The binder in this walk-through, a nanobody, covers one face of a glutaredoxin domain-containing protein from Dasania marina. Strands and an adjoining helical stretch present aromatic and aliphatic side chains there, bordered by polar and charged ones.

Target sequence: MTRPFKNLTPGNKMTEISIYGRADCPFCVKAVTLSKAKGYDYTFFNIIENNLTMDDLKKIIGRDVSTVPQIYKDKDYIGGYSEFEKTEIDSNS

Starting nanobody: QVQLVESGGGLVQAGGSLRLSCAASGSISSFNLMGWYRQAPGKQRELVAAIINEKSPSYADSVKGRFTLSRDNAKNTVYLQMNSLKPEDTAVYYCNVFSRRSYWGQGTQVTVSS

In silico complex, binder last:
Amino acid sequence: MTRPFKNLTPGNKMTEISIYGRADCPFCVKAVTLSKAKGYDYTFFNIIENNLTMDDLKKIIGRDVSTVPQIYKDKDYIGGYSEFEKTEIDSNS
Amino acid sequence: QVQLVESGGGLVQAGGSLRLSCAASGSISSFNLMGWYRQAPGKQRELVAAIINEKSPSYADSVKGRFTLSRDNAKNTVYLQMNSLKPEDTAVYYCNVFSRRSYWGQGTQVTVSS
């Protein structure tokens, strides 16, 4: 049985993990390491290289966060490393 | 790949207004951040306004209430409406789009005279 061909856009996609952090932050390193181990499609956004302060990050996220990493699954905010470590990120989203 | 074209800068008297635009071409990932930074001579580049994933915009304290960031998704364009301009707003303004990596515009000069 063949599927309908409506919207055959291949832009769907691995789930994308976005990690905001600093390279010298141990939990940021752990988040990247976990992403590699799980085979996630991830991107590390280095806030120092992009001249973002934690105050800037709070404003962008819209939450009163004071630590890195800050992690997104596609458009959805996950939280820090503790939340990320517990999140099941498979193809079901 | 994402390419950015900025426009709308120029010279304006204090109290005046300008509208910057940044047209993005190419594929934008589901997670994205779009916004404006500025850099005055001898200073570090600083965030002015940003919007993450089409949520409500956020602003630097120094521009809050005077600047408005908006996004036209049909044109892949972001706008920065700058009202009540002050000489302290004089800088090169850069559009930034993060979509898997950071993309930067070439910069547009805004000069506010007394």
């Amino acid at each position: 049985m063949t599927r309908p061909f409506k919207n055959l856009t291949p832009g769907n996609k691995m789930t994308e993990i976005s990690i905001y952090g600093r390279a010298d932050c141990p939990f940021c390193v752990k988040a990247v390491t976990l992403s590699k181990a799980k085979g996630y499609d991830y991107t590390f956004f280095n806030i120092i290289e992009n001249n973002l302060t934690m105050d800037d990050l709070k404003k962008i996220i819209g939450r009163d966060v004071s630590t890195v990493p800050q992690i997104y699954k596609d458009k959805d905010y996950i939280g820090g490393y503790s939340e990320f470590e517990k999140t099941e990120i498979d193809s079901n989203s | 790949q994402v390419q950015l074209v900025e426009s709308g800068g120029g010279l304006v008297q204090a109290g005046g207004s300008l509208r910057l635009s940044c047209a993005a071409s190419g594929s934008i990932s589901s997670f994205n951040l779009m916004g404006w930074y500025r850099q005055a001579p001898g200073k570090q580049r600083e965030l002015v306004a940003a919007i993450i994933n089409e949520k409500s915009p956020s602003y630097a304290d120094s521009v809050k209430g005077r600047f408005t960031l908006s996004r036209d998704n049909a044109k892949n364009t972001v706008y920065l409406q700058m009202n009540s301009l002050k000489p302290e707003d004089t800088a090169v303004y850069y559009c930034n789009v993060f979509s898997r990596r950071s993309y930067w515009g070439q910069g547009t000069q805004v000069t506010v005279s007394s």

Every structure and outcome here comes from computational prediction, and real binding may differ. Numbering is sequential along each chain, not by an antibody scheme. Each round makes one or more swaps in the parent sequence, meaning the best binder so far.

## Round 1: Asn53Gly/Ser58Arg/Phe98Lys

In the binder's CDR2, Asn53 and Ser58 hydrogen-bond to the backbone of target Lys75 and Lys59, respectively, while Phe98 in CDR3 rests on target Thr43 and Phe45. The variant is predicted to be a weaker binder than the parent sequence. It has no reliable placement on the target, and no single swap can be blamed.

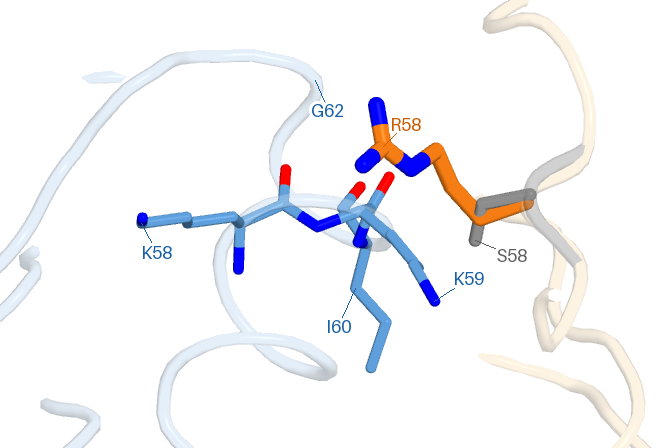
Ser58Arg on the earlier pose near target Lys58, Lys59, Ile60 and Gly62, with the old side chain gray, the new one orange and target residues blue. The close-ups each come from a single predicted structure, whose polar contacts are dashed; only those that persist from model to model count as bonds in the text.

## Round 2: Phe31Ala

Phe31 in CDR1 lies against target Ser18, Tyr20, Tyr72 and Asp74. Carrying Phe31Ala, the binder improves in predicted binding and becomes the parent sequence. Alanine makes no lasting contact, but binder Asn32 gains a hydrogen bond to target Ser18. The ring may have been crowding its neighbor out.

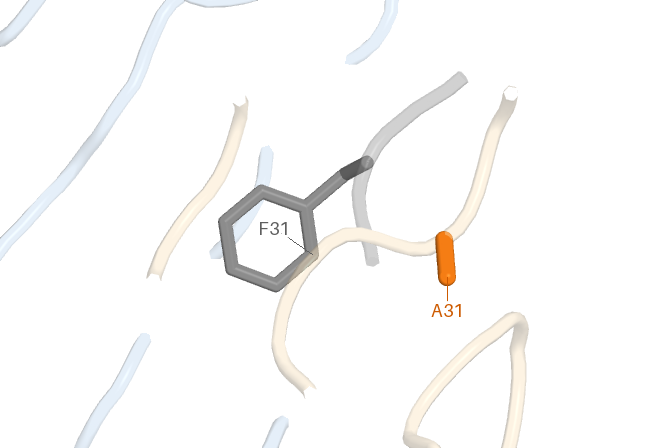
Phe31Ala, with the old binder laid onto the new pose and no target residue close enough to draw.

## Round 3: Arg100Leu

Arg100 in CDR3 forms a salt bridge with target Asp41. Predicted affinity is far lower with Arg100Leu, and no trustworthy pose emerges. Leucine cannot pair with a carboxylate, which probably explains the loss.

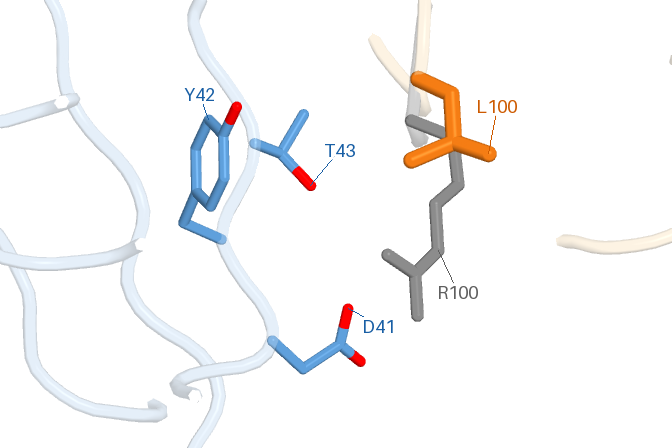
Arg100Leu on the earlier pose near target Asp41, Tyr42 and Thr43.

## Round 4: Ser29Glu/Ala50Val

Ser29 in CDR1 grazes target Lys75, and Ala50 in CDR2 sits against target Ile60. The computed verdict is an impaired binder. Glu29 finds no partner, and although Val50 still meets Ile60, the pose moves. Binder Leu47 leaves target Ile60, and binder Arg100 loses its bridge to target Asp41. Valine may be too bulky, though the glutamate could also contribute.

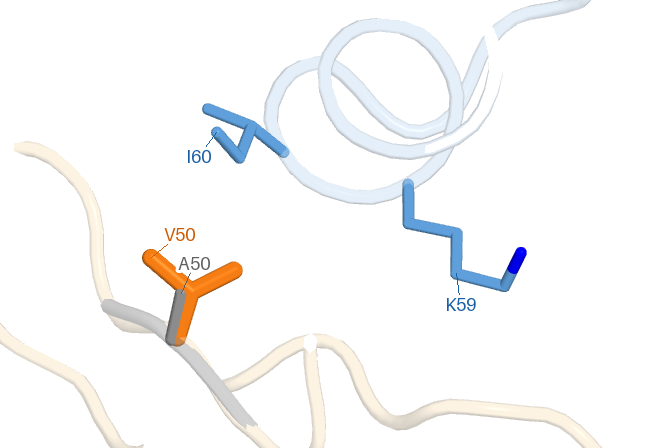
Ala50Val near target Lys59 and Ile60, with the old binder laid onto the new pose.

## Round 5: Leu33Asp

Leu33 in CDR1 packs against target Phe45. The modelled outcome of Leu33Asp for target engagement is a large loss, leaving the pose uncertain. Burying a charge against an aromatic ring likely costs hydration with little in return.

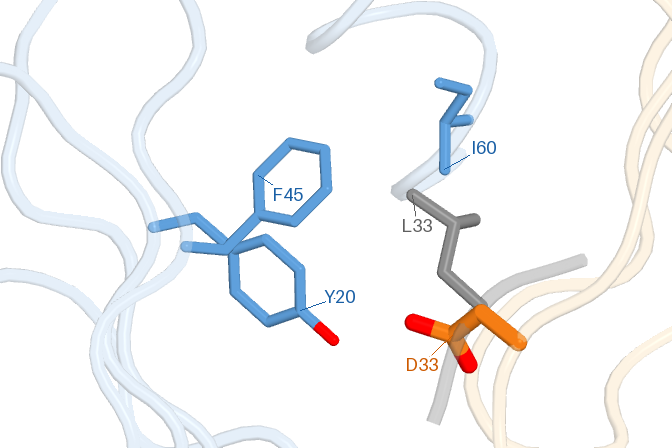
Leu33Asp on the earlier pose near target Tyr20, Phe45 and Ile60.

## Round 6: Asn96Glu/Phe98Val

In CDR3, Asn96 brushes target Asn50, and Phe98 covers target Thr43, Phe44 and Phe45. This variant is expected to be a much weaker binder, and it docks in no dependable way. Either the added charge or the loss of the broad ring could be responsible.

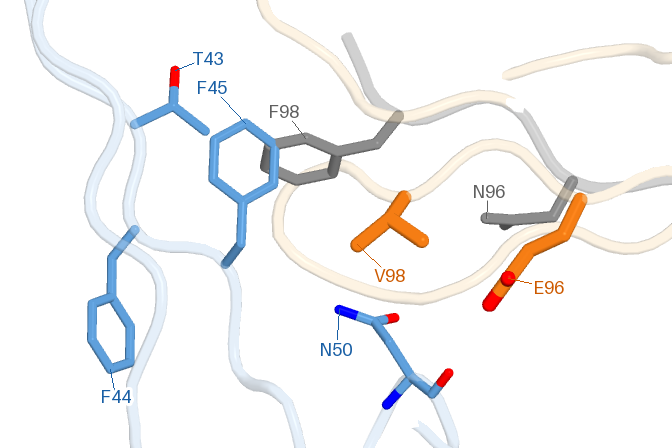
Phe98Val and Asn96Glu near target Thr43, Phe44, Phe45 and Asn50.

## Round 7: Leu33Phe

Binder Leu33 still leans on target Phe45. With Leu33Phe, predicted binding improves, and the swap is carried forward. The ring keeps Phe45 and also reaches target Leu52 and Ile60, while the binder's framework Tyr37 gains hydrogen bonds to target Asn50. The larger side chain seems to fill this hydrophobic patch more completely.

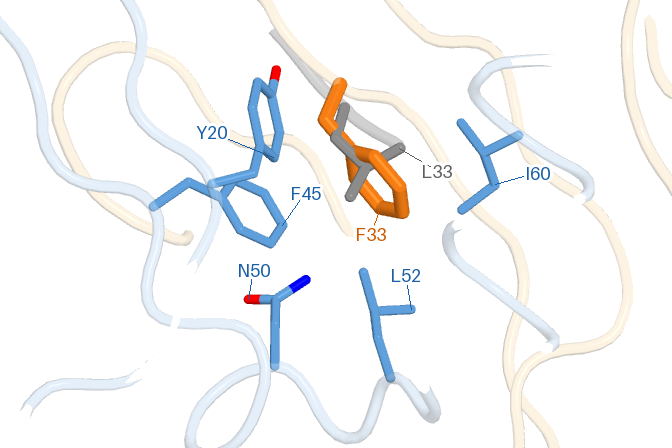
Leu33Phe near target Tyr20, Phe45, Asn50, Leu52 and Ile60.

## Round 8: Phe98Ile

Binder Phe98 spans target Thr43 and Phe45. Computed affinity for Phe98Ile is far below that of the parent sequence. Isoleucine keeps only Phe45 and the binder shifts, parting its Phe33 from target Leu52 and breaking its Tyr37 hydrogen bonds to target Asn50. The flat ring apparently helps seat the surrounding interface.

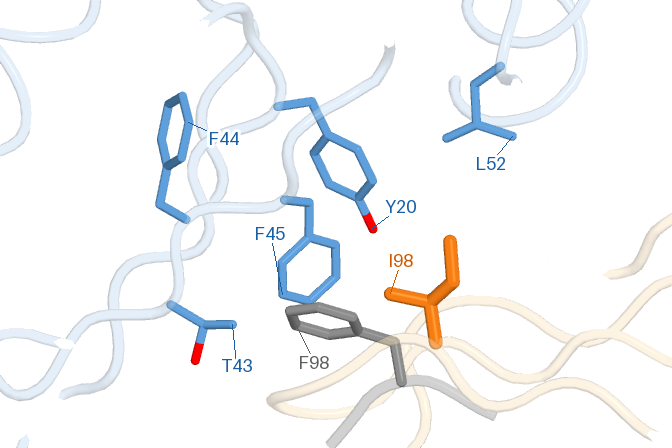
Phe98Ile near target Tyr20, Thr43, Phe44, Phe45 and Leu52.

## Round 9: Phe98Leu

The same binder ring, over target Thr43 and Phe45, now becomes leucine. The predicted verdict is a severely impaired binder, with no convincing pose. Two differently branched aliphatic residues have now fared poorly, suggesting that hydrophobicity alone cannot replace the ring's size and shape.

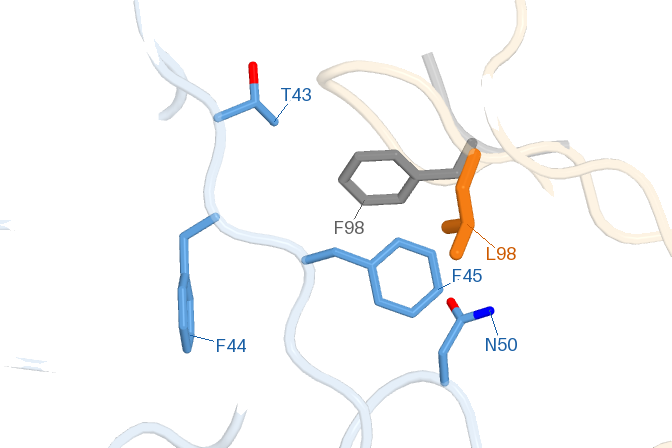
Phe98Leu on the earlier pose near target Thr43, Phe44, Phe45 and Asn50.

## Round 10: Asn53Phe/Glu54Asp

Both CDR2 residues touch target Lys75, and Glu54 forms a salt bridge with it. The pair brings an improvement in modelled engagement and enters the parent sequence.

Phe53 adds packing on target Tyr72, and Asp54 preserves the bridge. Binder Asn32 gains hydrogen bonds to target Glu16 and Tyr20, and binder Lys55 to the backbone of target Lys75. Meanwhile binder Phe33 leaves target Ile60, and binder Arg100 leaves target Glu16. Aromatic packing plausibly helps, but the swaps share the credit.

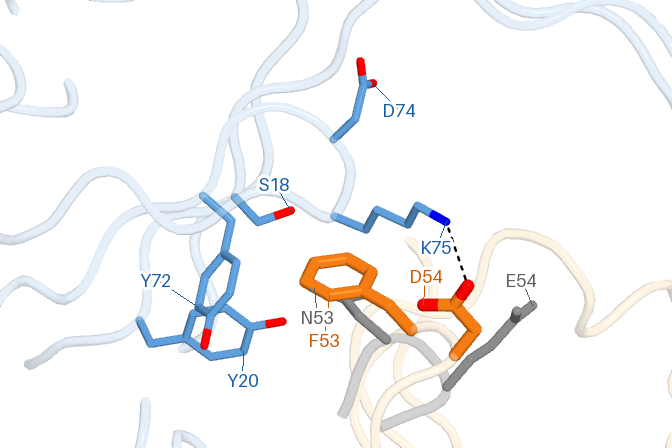
Asn53Phe and Glu54Asp near target Ser18, Tyr20, Tyr72, Asp74 and Lys75.

## Round 11: Phe53Leu

Binder Phe53 rests on target Tyr72 and Lys75. Phe53Leu is predicted to make a weaker binder. Leucine touches target Tyr20 and Tyr72 but lets go of Lys75, so a ring may be better at spanning the tyrosine and the lysine's long aliphatic stem.

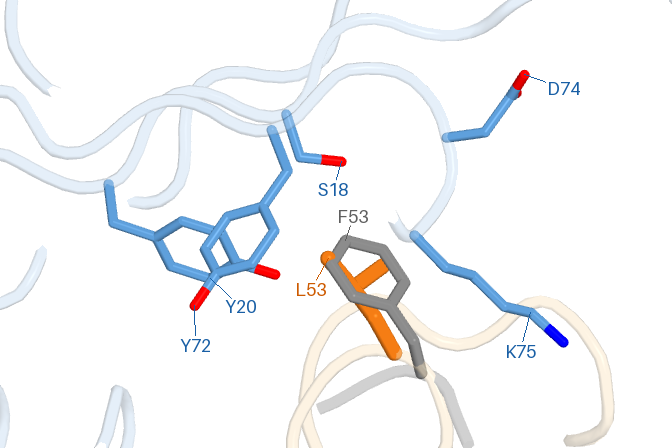
Phe53Leu near target Ser18, Tyr20, Tyr72, Asp74 and Lys75.

## Round 12: Lys55Arg/Ser56Val/Phe98Lys

In CDR2, Lys55 hydrogen-bonds to the backbone of target Lys75, and Ser56 has no regular partner. Binder Phe98 lies on target Thr43 and Phe45. Carrying these swaps, the binder is greatly impaired in predicted binding, and its position is unresolved. Rounds 8 and 9 make the lost ring the main suspect, without clearing the other swaps.

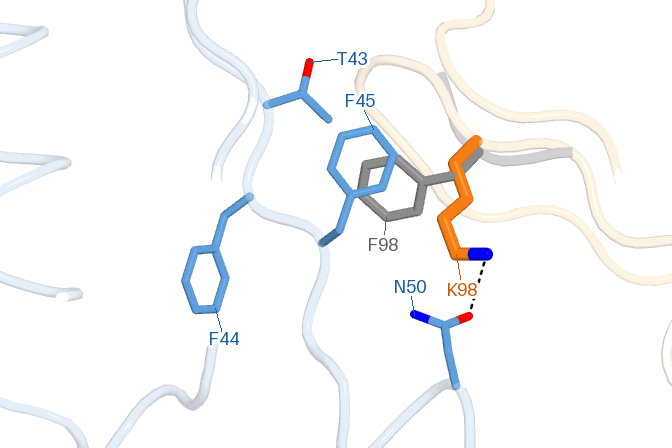
Phe98Lys near target Thr43, Phe44, Phe45 and Asn50.

## Round 13: Phe98Glu/Arg100Ser

Binder Phe98 contacts target Thr43 and Phe45, while binder Arg100 now only skims target Asp41 and Thr43. Expected affinity is far lower, with no credible pose. Trading a ring for an acid and removing a positive charge, both near target Asp41, probably compounds the damage.

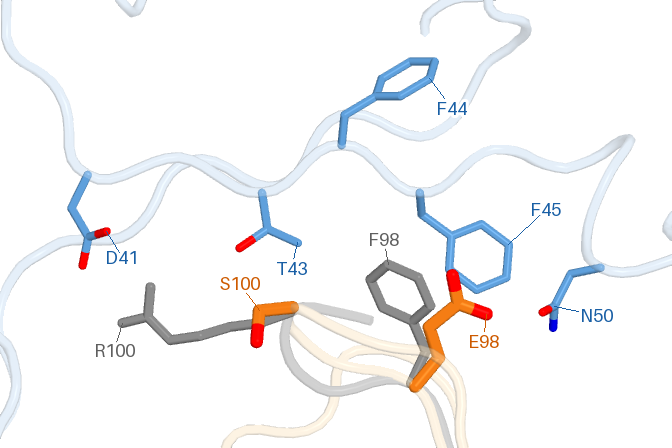
Phe98Glu and Arg100Ser on the earlier pose near target Asp41, Thr43, Phe44, Phe45 and Asn50.

## Round 14: Phe33Leu/Met34Ile/Ser99Gly

Binder Phe33 packs on target Phe45 and Leu52, whereas Met34 in CDR1 and Ser99 in CDR3 have no persistent target contact. The computed verdict is an improved binder, which becomes the parent sequence.

The pose shifts: Leu33 meets target Ile60, Gly99 grazes the target strand from Thr43 to Phe45, and Ile34 makes no steady contact. Binder Phe53 gains target Asp74, and binder Phe98 gains target Asn46. However, binder Asn32 loses its hydrogen bonds, and binder Asp61 approaches the like-charged target Asp55. Glycine may let CDR3 settle differently, but no swap is isolated. Given round 7, the better residue at binder position 33 may depend on its neighbors.

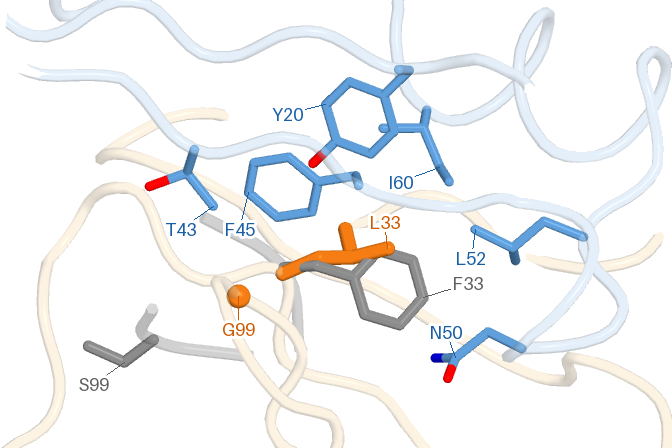
Phe33Leu and Ser99Gly near target Tyr20, Thr43, Phe45, Asn50, Leu52 and Ile60.

## Round 15: Ser27Lys

Ser27 in CDR1 has no stable contact with the target. Ser27Lys leaves predicted engagement about unchanged, so the parent sequence stays. Binder Ser102 picks up target Glu49, but the lysine itself finds no partner and presumably faces solvent.

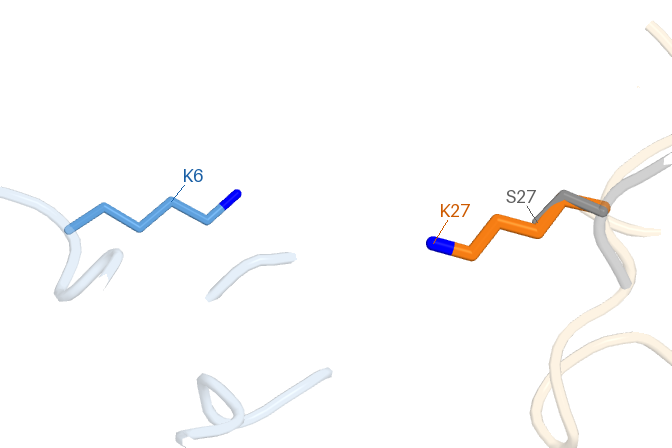
Ser27Lys with target Lys6.

## Round 16: Ala31Ser/Ser58His/Ser102Lys

Binder Ala31 lightly touches target Glu16, Ser18 and Phe45, and binder Ser58 lies against target Lys59. Ser102 in CDR3 hydrogen-bonds to target Asn50. The variant is modelled as a much weaker binder.

Yet Ser31 hydrogen-bonds to target Glu16, His58 adds target Ile60, and Lys102 trades target Asn50 for a salt bridge with target Glu49. Binder Tyr37 leaves target Leu52 and gains contact with Asn50. These contacts do not readily explain so large a drop.

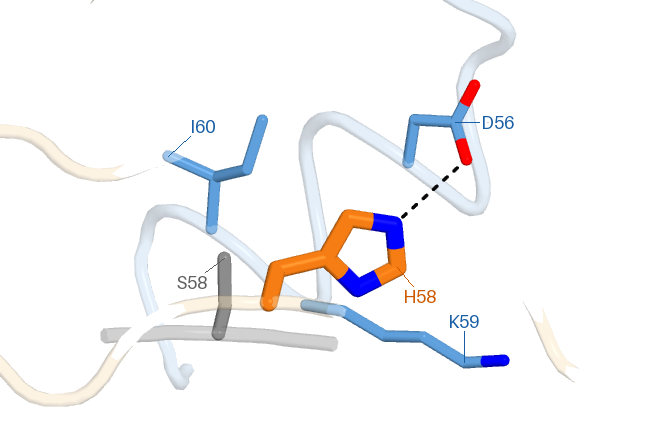
Ser58His near target Asp56, Lys59 and Ile60.

## Round 17: Ala50Leu

Binder Ala50 just reaches target Ile60. With Ala50Leu, the binder is heavily impaired in predicted binding. Leucine and binder Ile52 now pack on Ile60, but binder Leu33 moves from there to target Tyr20, and binder Arg100 loses target Thr43. As with valine in round 4, extra bulk seems to displace its neighbors.

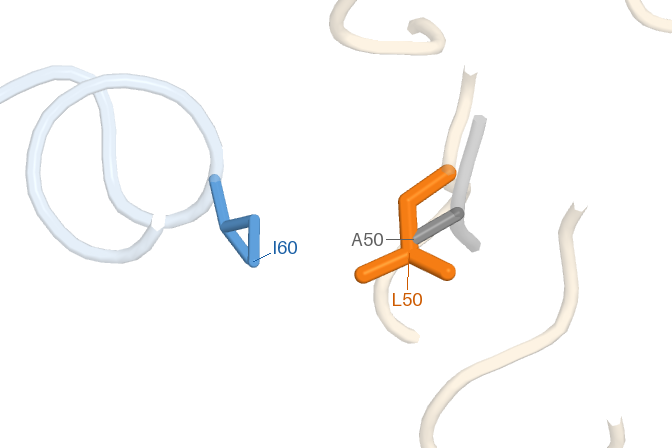
Ala50Leu beside target Ile60.

## What the target wants

The best design is that of round 14, carrying Phe31Ala/Met34Ile/Asn53Phe/Glu54Asp/Ser99Gly, with position 33 back at leucine. It is predicted to bind far better than the starting nanobody, with a confidently modelled interface.

Final nanobody: QVQLVESGGGLVQAGGSLRLSCAASGSISSANLIGWYRQAPGKQRELVAAIIFDKSPSYADSVKGRFTLSRDNAKNTVYLQMNSLKPEDTAVYYCNVFGRRSYWGQGTQVTVSS

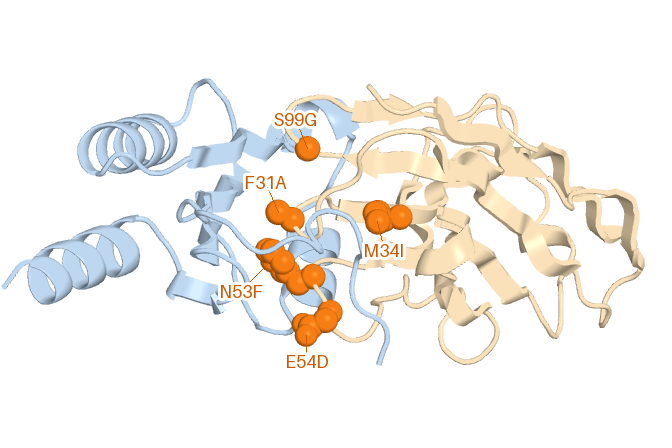
The final complex, with the target pale blue, the binder pale orange and side chains that differ from the start as orange spheres.

The predictions favor a hydrophobic center anchored by binder Phe98, which finally packs on target Phe45, Asn46, Asn50 and Leu52. Every variant replacing it fares worse. Binder position 33 suits leucine or phenylalanine, and framework Tyr37 and Leu47 cover target Leu52, with Leu47 also reaching target Ile60. A second ring, binder Phe53, is favored against target Tyr72, Asp74 and Lys75.

Around this center, the predictions favor binder Arg100 opposite target Asp41. The final model also pairs binder Asp61 with target Lys59 and surrounds target Asn50 with hydrogen bonds from binder Tyr37, Asn96 and Ser102, though these are not tested singly.

Alanine is favored at binder positions 31 and 50. The changes to avoid, as modelled, are added bulk at 50, an acid at 33, and loss of Arg100 or of the ring at 53 or 98.